# Side-chain requirements of a minibinder against an Ogr/Delta-type zinc finger protein

The surface covered by the binder ran from a helix and its following loop across several strands to two loop tryptophans. It belonged to a bacterial zinc finger Ogr/Delta-type domain-containing protein.

Target sequence: MTKEESANCPHCGEQMLKWQPPPQNTWSEPFQYVCFNDDCSYYVEGWDYMEKTRKSKTSYRCRLNPRNNICDPIPVWTKHDLKDGIIE

Starting 68-residue minibinder: GPLHFDYPNPELKDKTPNELIEEAEKQGKKVVKYARAAKDGDHAVAVLTIYNKDGTLWARAILDPPPQ

Computed backbone of the complex, before any changes:
């Protein structure tokens, strides 16, 4: 029986989606979890944070590695970034 | 600055991402933006690769992620 494979974003509580990294990545896992909620506070506030601290027009989404359940930022340049990798 | 350059250019080392992109666009260079896994860790990084009009590399810079 397949174990339920789901994770909720620690910042907004919404279900994260399985995401397949592009072929050049070095992560060994077949997928990561990424929060694609455009209203997630992490993502929404990230735009201003990056502008103020890095002078960059970027944000980031929560990316959770299923190996260790650690959430780290994954950068995005637009709200459309990464979405072509969604598995579900 | 917040950028780390794979191809060191001392005239670019102090540029912010906004400044680097603005300079490149003023000169008609091609800016390619993406994210990838870091080569030496489990974290992700943003990458700016910028080409001259003739297709040669002008700059490749990596933006540090925020802390956790």
């Amino acid at each position: 029986m397949t174990k339920e494979e789901s994770a909720n974003c620690p910042h907004c509580g919404e279900q994260m989606l399985k995401w397949q990294p592009p072929p050049q990545n070095t992560w060994s896992e077949p997928f990561q979890y990424v929060c694609f909620n455009d209203d997630c506070s992490y993502y929404v506030e990230g735009w201003d944070y990056m502008e103020k601290t890095r002078k960059s027009k970027t944000s980031y989404r929560c990316r959770l590695n299923p190996r260790n359940n650690i959430c780290d930022p994954i950068p995005v340049w637009t709200k459309h970034d990464l979405k072509d990798g969604i598995i579900e | 600055g917040p950028l780390h350059f794979d191809y060191p250019n001392p005239e670019l080392k102090d540029k912010t991402p906004n400044e680097l992109i603005e300079e490149a666009e003023k000169q008609g260079k091609k800016v390619v933006k993406y994210a990838r896994a870091a080569k030496d860790g489990d974290h992700a990084v943003a990458v700016l690769t910028i080409y001259n009009k003739d297709g040669t590399l002008w700059a490749r810079a990596i933006l540090d992620p925020p802390p956790q």

All structures and binding effects were computed, and experiments might show otherwise. Each variant carried two binder substitutions and was compared with the template, the best design up to that point.

## 1. Positions 33 and 34

Leucine stood in place of Lys33 and serine in place of Tyr34, on the second strand, where the lysine had rested against target Trp77 and the tyrosine had grazed it. The predicted outcome was a large loss of binding. Both contacts persisted, leaving the loss unexplained.

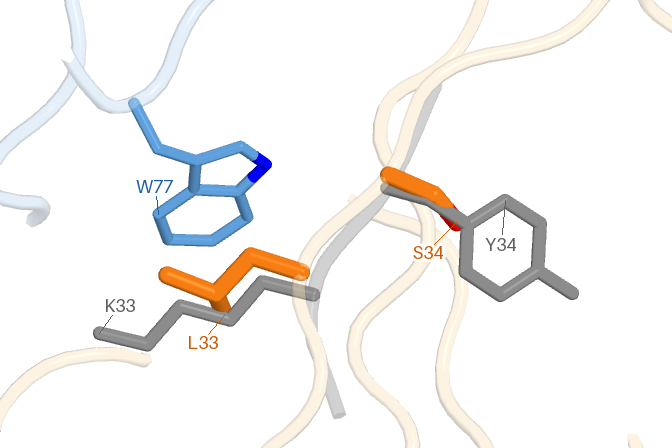
Leucine in place of Lys33 and serine in place of Tyr34 beside target Trp77, with old side chains gray, new ones orange and target residues blue. In every panel, a dashed line is a polar contact in that particular model; the description keeps to bonds found in a majority of the models.

## 2. Positions 18 and 44

Aspartate was put in place of helical Asn18 and threonine in place of Ala44, on the third strand. Asn18 had hydrogen-bonded to target Glu51 and the backbone of Lys55 and Lys57; Ala44 had touched target Trp27 and Ile74. This variant was predicted to bind far less tightly. It could not be placed reliably, although repulsion between aspartate and target Glu51 was plausible.

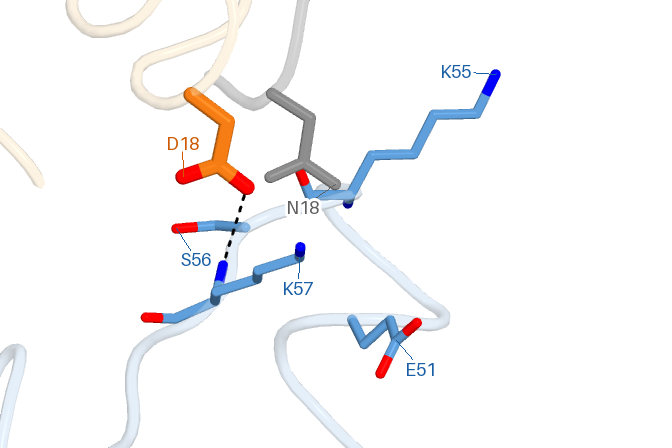
Aspartate in place of Asn18, with target Glu51, Lys55, Ser56 and Lys57.

## 3. Positions 18 and 68

Glycine stood in place of the hydrogen-bonding Asn18 and glutamate in place of terminal Gln68, which had brushed the target around Asp72. Modelled binding was greatly diminished. Neither new residue held a steady contact, and binder Pro17 shifted toward target Trp77, suggesting that the asparagine had anchored the helix.

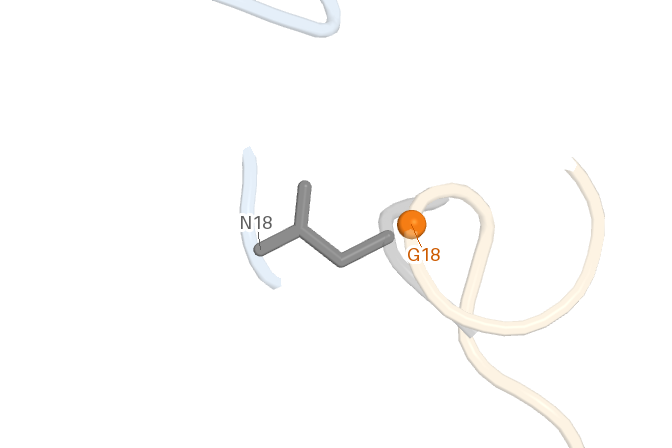
Glycine in place of Asn18, with the old binder overlaid on the new pose.

## 4. Positions 42 and 66

Two loops received tyrosine, in place of Asp42 and Pro66. The aspartate had hydrogen-bonded to target Trp27, Arg63 and Asn65, and the proline had lain against target Tyr49, Tyr60 and Pro73. The pair left a much weaker predicted binder. Position 42 kept only its backbone bond to target Arg63, while Tyr66 gained one to target Arg54 but left both target tyrosines. Neither substitution could be blamed alone.

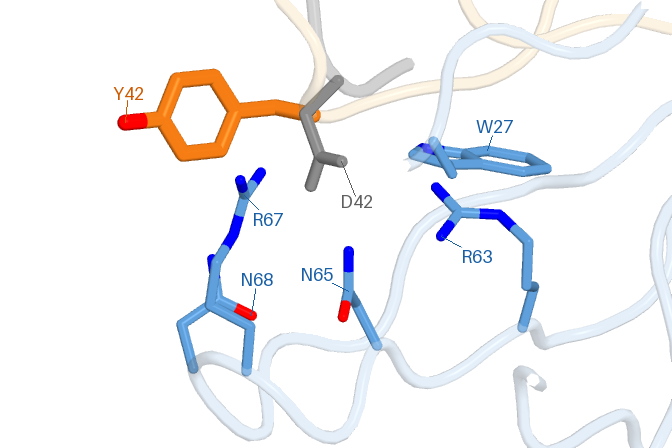
Tyrosine in place of Asp42, with target Trp27, Arg63 and Asn65.

## 5. Positions 17 and 18

The helix took tryptophan in place of both Pro17, which had touched target Ser56, and Asn18, which had gripped the same loop. With these substitutions, the target was expected to be held far more weakly. Both rings met target Trp77, and of position 18's hydrogen bonds only that to target Lys57 survived. Their bulk probably displaced the helix.

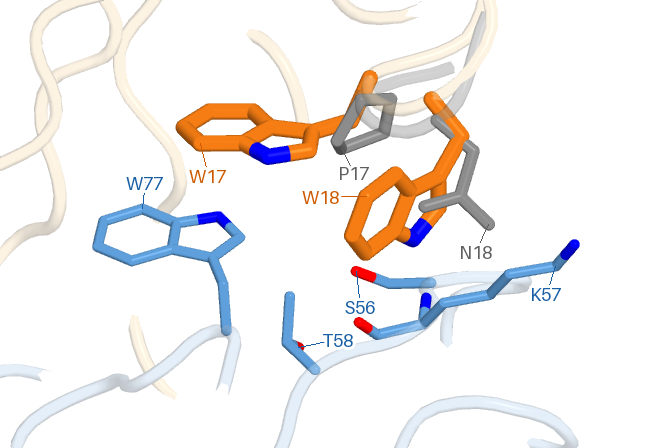
Tryptophan in place of Pro17 and Asn18, overlaid in the new pose, with target Ser56, Lys57, Thr58 and Trp77.

## 6. Positions 44 and 66

Arginine stood in place of Ala44, a neighbour of target Trp27 and Ile74, and glutamine in place of Pro66, a neighbour of target Tyr49, Tyr60 and Pro73. Relative to the template, the computed result was a heavy loss. No dependable complex emerged; a charge at position 44 may have suited its nonpolar surroundings poorly.

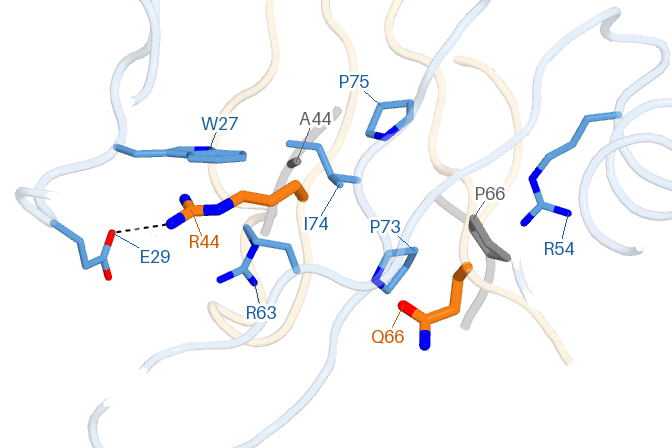
Arginine in place of Ala44 and glutamine in place of Pro66, with target residues including Trp27, Pro73 and Ile74.

## 7. Positions 18 and 34

Glutamine in place of Asn18 lengthened the amide that had bonded to target Glu51, Lys55 and Lys57, and leucine in place of Tyr34 removed a ring near target Trp77. The variant was modelled as binding much less tightly. Gln18 lost those bonds, and Leu34 met target Pro22 in a shifted pose. One extra methylene may have spoiled the hydrogen-bond geometry.

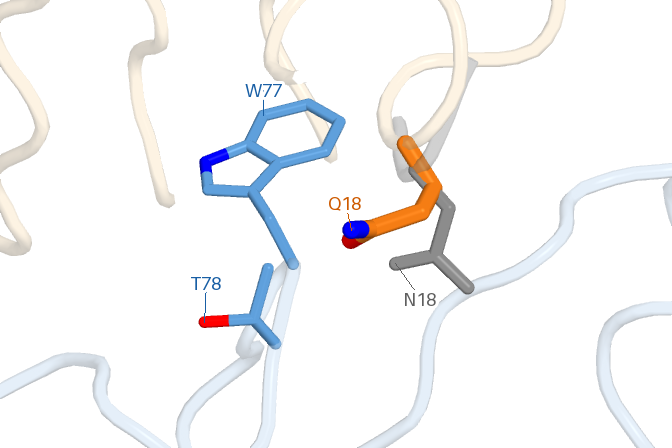
Glutamine in place of Asn18, overlaid in the new pose, with target Trp77 and Thr78.

## 8. Positions 18 and 46

Glutamine again stood in place of the loop-binding Asn18, now with phenylalanine in place of Ala46, a third-strand residue against target Pro75 and Trp77. Predicted binding fell sharply. Phe46 kept those neighbours and added target Asp81, but Gln18 merely leaned on target Lys57. The recurring loss of hydrogen bonds pointed to glutamine, without isolating it.

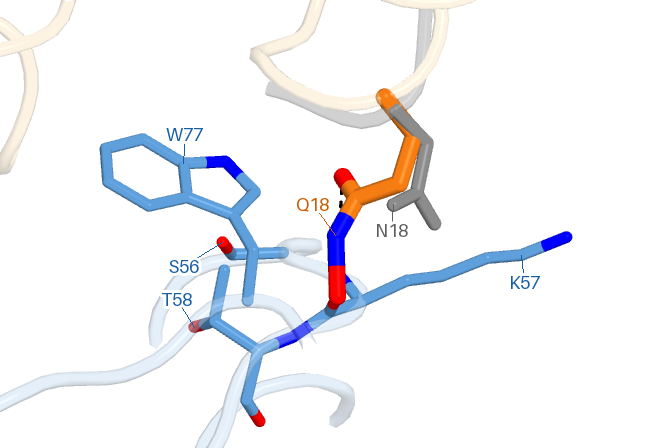
Glutamine in place of Asn18, overlaid in the new pose, with target Ser56, Lys57, Thr58 and Trp77.

## 9. Positions 17 and 48

Glutamate was put in place of Pro17, beside target Ser56, and valine in place of Leu48, which had met target Trp77 from the third strand. This made a far weaker binder in the prediction. Glu17 hydrogen-bonded to target Ser56 and Val48 kept its contact, so the local changes offered little explanation. Farther away, binder Asp42 lost hydrogen bonds to target Trp27 and Asn65.

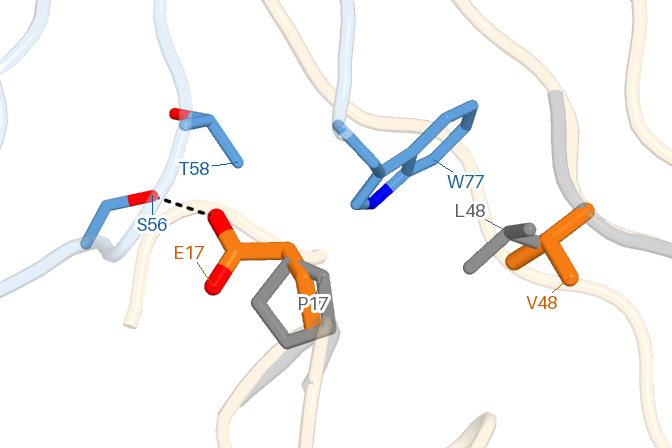
Glutamate in place of Pro17 and valine in place of Leu48, overlaid in the new pose, with target Ser56, Thr58 and Trp77.

## 10. Positions 18 and 43

Serine stood in place of Asn18, the partner of target Glu51, Lys55 and Lys57, and glutamate in place of His43, a loop residue skimming target Trp27 and Arg63. Adopting both was expected to loosen the hold on the target greatly. Glu43 remained marginal, while Ser18 bonded only to the backbone of target Lys57. Serine was probably too short to reproduce the asparagine's network.

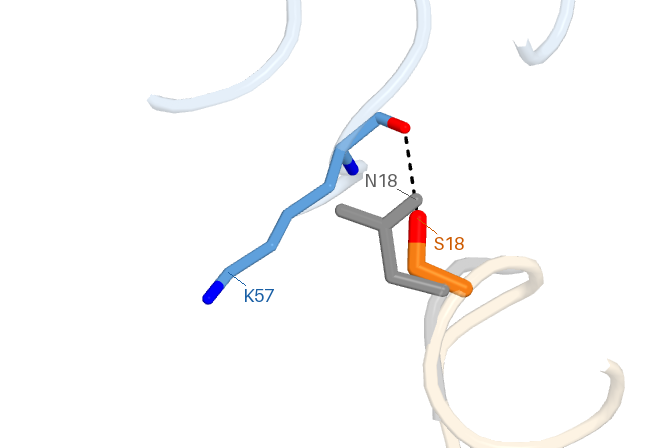
Serine in place of Asn18, overlaid in the new pose, with target Lys57.

## 11. Positions 37 and 63

The second strand took valine in place of Ala37, which had touched target Trp27, and the fourth took arginine in place of Leu63, which had touched target Met50 and Arg54. The modelled outcome was a large loss. No trustworthy pose was found, though a positive charge beside target Arg54 may have been unfavorable.

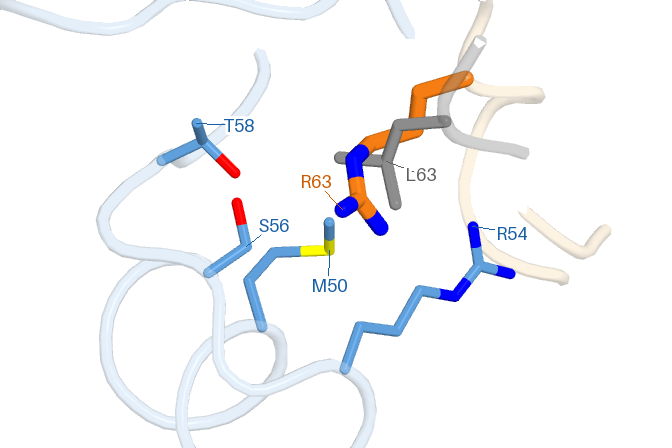
Arginine in place of Leu63, with target Met50, Arg54, Ser56 and Thr58.

## 12. Positions 44 and 63

Tryptophan stood in place of Ala44, next to target Trp27 and Ile74, and isoleucine in place of Leu63, next to target Met50 and Arg54. The variant was predicted to bind more tightly and replaced the starting design as the template. Trp44 spread over target Trp19, Pro22, Trp27, Ile74 and Pro75, while Ile63 met target Arg54, Ser56 and Trp77. The indole probably filled nonpolar space that alanine had left open, although isoleucine may have contributed.

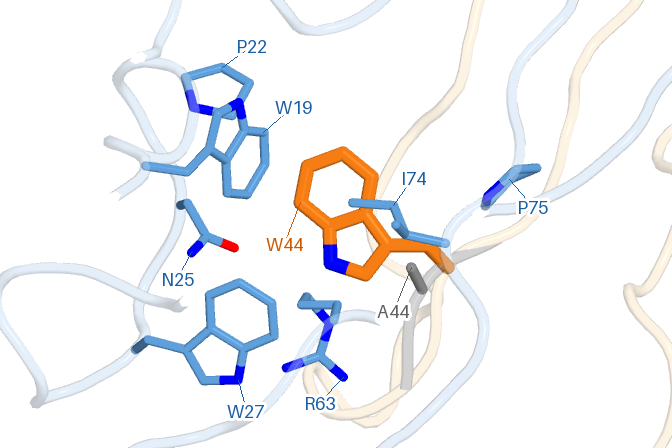
Tryptophan in place of Ala44, with target Trp19, Pro22, Trp27, Ile74 and Pro75.

## 13. Positions 34 and 63

Tryptophan was put in place of Tyr34, whose backbone now bonded to target Trp77, and valine in place of Ile63, which had contacted target Arg54, Ser56 and Trp77. Computed binding was severely diminished. Without a reliable pose, the cause remained unclear.

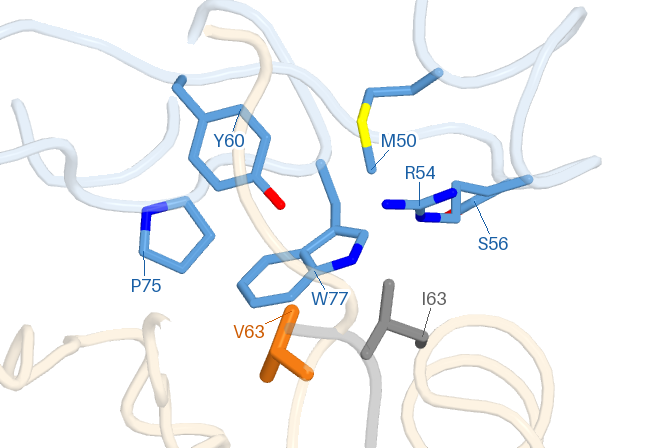
Valine in place of Ile63, with target residues including Arg54, Ser56 and Trp77.

## 14. Positions 37 and 42

Proline stood in place of Ala37, by now without a steady contact, and isoleucine in place of Asp42, which retained only a backbone bond to target Arg63. The pair yielded a stronger predicted binder, and both were carried forward. Pro37 grazed target Asn25, Ile42 kept the backbone bond, and binder Trp44 reached target Pro21. The benefit may have been indirect, through better seating of the tryptophan.

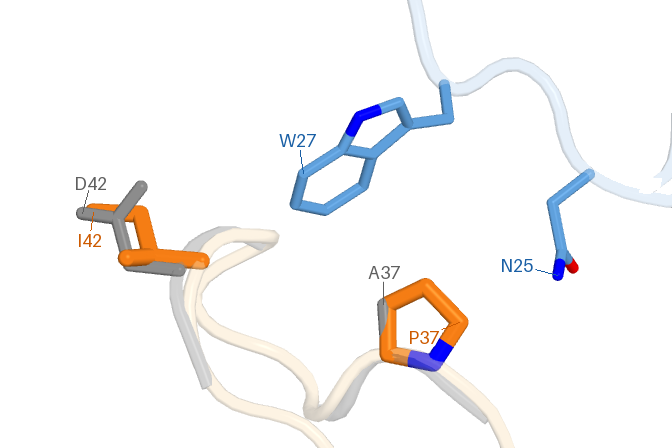
Isoleucine in place of Asp42 and proline in place of Ala37, with target Asn25 and Trp27.

## 15. Positions 17 and 42

Valine was put in place of Pro17, against target Ser56, and aspartate returned in place of Ile42, whose backbone had bonded to target Arg63. The target was expected to be held about equally tightly, and the template was retained. Val17 preserved its contact, whereas Asp42 only brushed target Trp27 and Arg63. Unless the effects cancelled, neither proline nor isoleucine seemed essential at these positions.

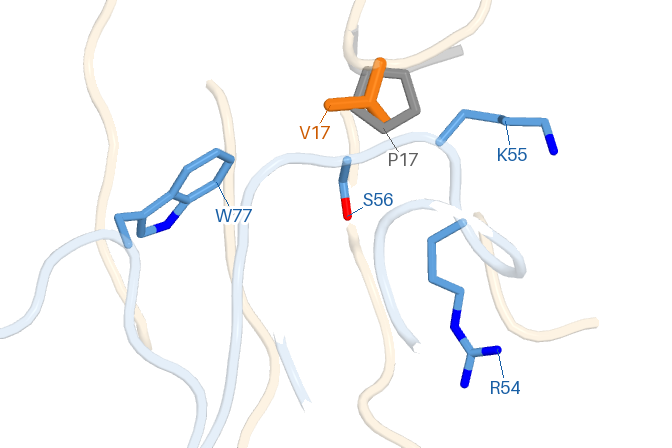
Valine in place of Pro17, with target Arg54, Lys55, Ser56 and Trp77.

## 16. Positions 48 and 66

Alanine stood in place of Leu48, against target Trp77, and aspartate in place of Pro66, against target Tyr49 and Tyr60. The predicted outcome was essentially neutral, so the template stayed. Ala48 still touched target Trp77. Asp66 left the tyrosines and lay near the like charge of target Asp72, but its new backbone bond to target Arg54 may have compensated.

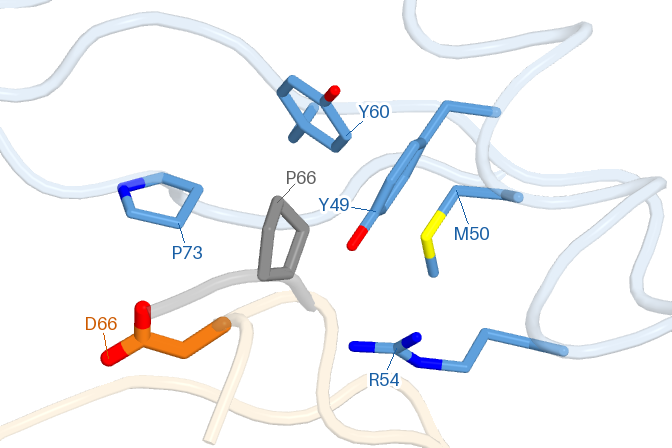
Aspartate in place of Pro66, with target Tyr49, Arg54 and Tyr60.

## The resulting design and the target's preferences

The best design carried tryptophan in place of Ala44, isoleucine in place of both Leu63 and Asp42, and proline in place of Ala37. It was predicted to bind far better than the starting design, with a confidently modelled interface.

Final sequence: GPLHFDYPNPELKDKTPNELIEEAEKQGKKVVKYARPAKDGIHWVAVLTIYNKDGTLWARAIIDPPPQ

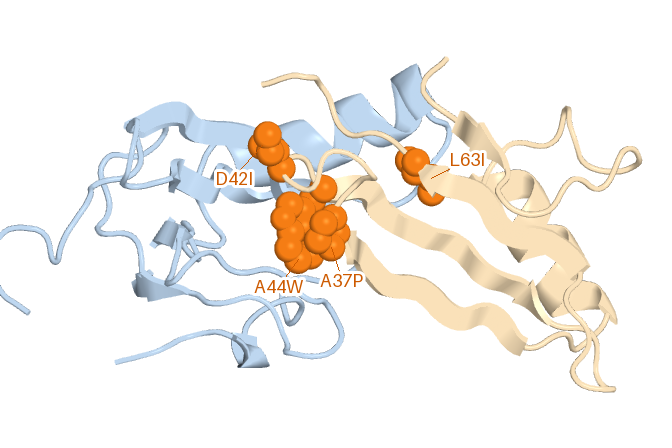
The final complex, with the target pale blue, the binder pale orange and the substituted side chains as orange spheres.

The predictions favored a polar anchor and a nonpolar one, although paired substitutions made every single-residue assignment an inference. Binder Asn18 supplied a short amide for target Glu51 and the backbone of Lys55 and Lys57, and every variant replacing it fared far worse. Binder Trp44 supplied a large aromatic surface for target Trp19, Pro21, Ile74 and Pro75, whereas threonine or arginine there accompanied large losses.

Around target Trp77, the predictions favored keeping binder Tyr34, a small Ala46 and a nonpolar side chain at 48, with isoleucine at 63 bridging to target Arg54. Variants with arginine or valine at 63, or tryptophan or glutamate at 17, were disfavored. Proline at 37 accompanied a gain, while the improved template appeared to tolerate valine at 17, alanine at 48 and aspartate at 42 or 66.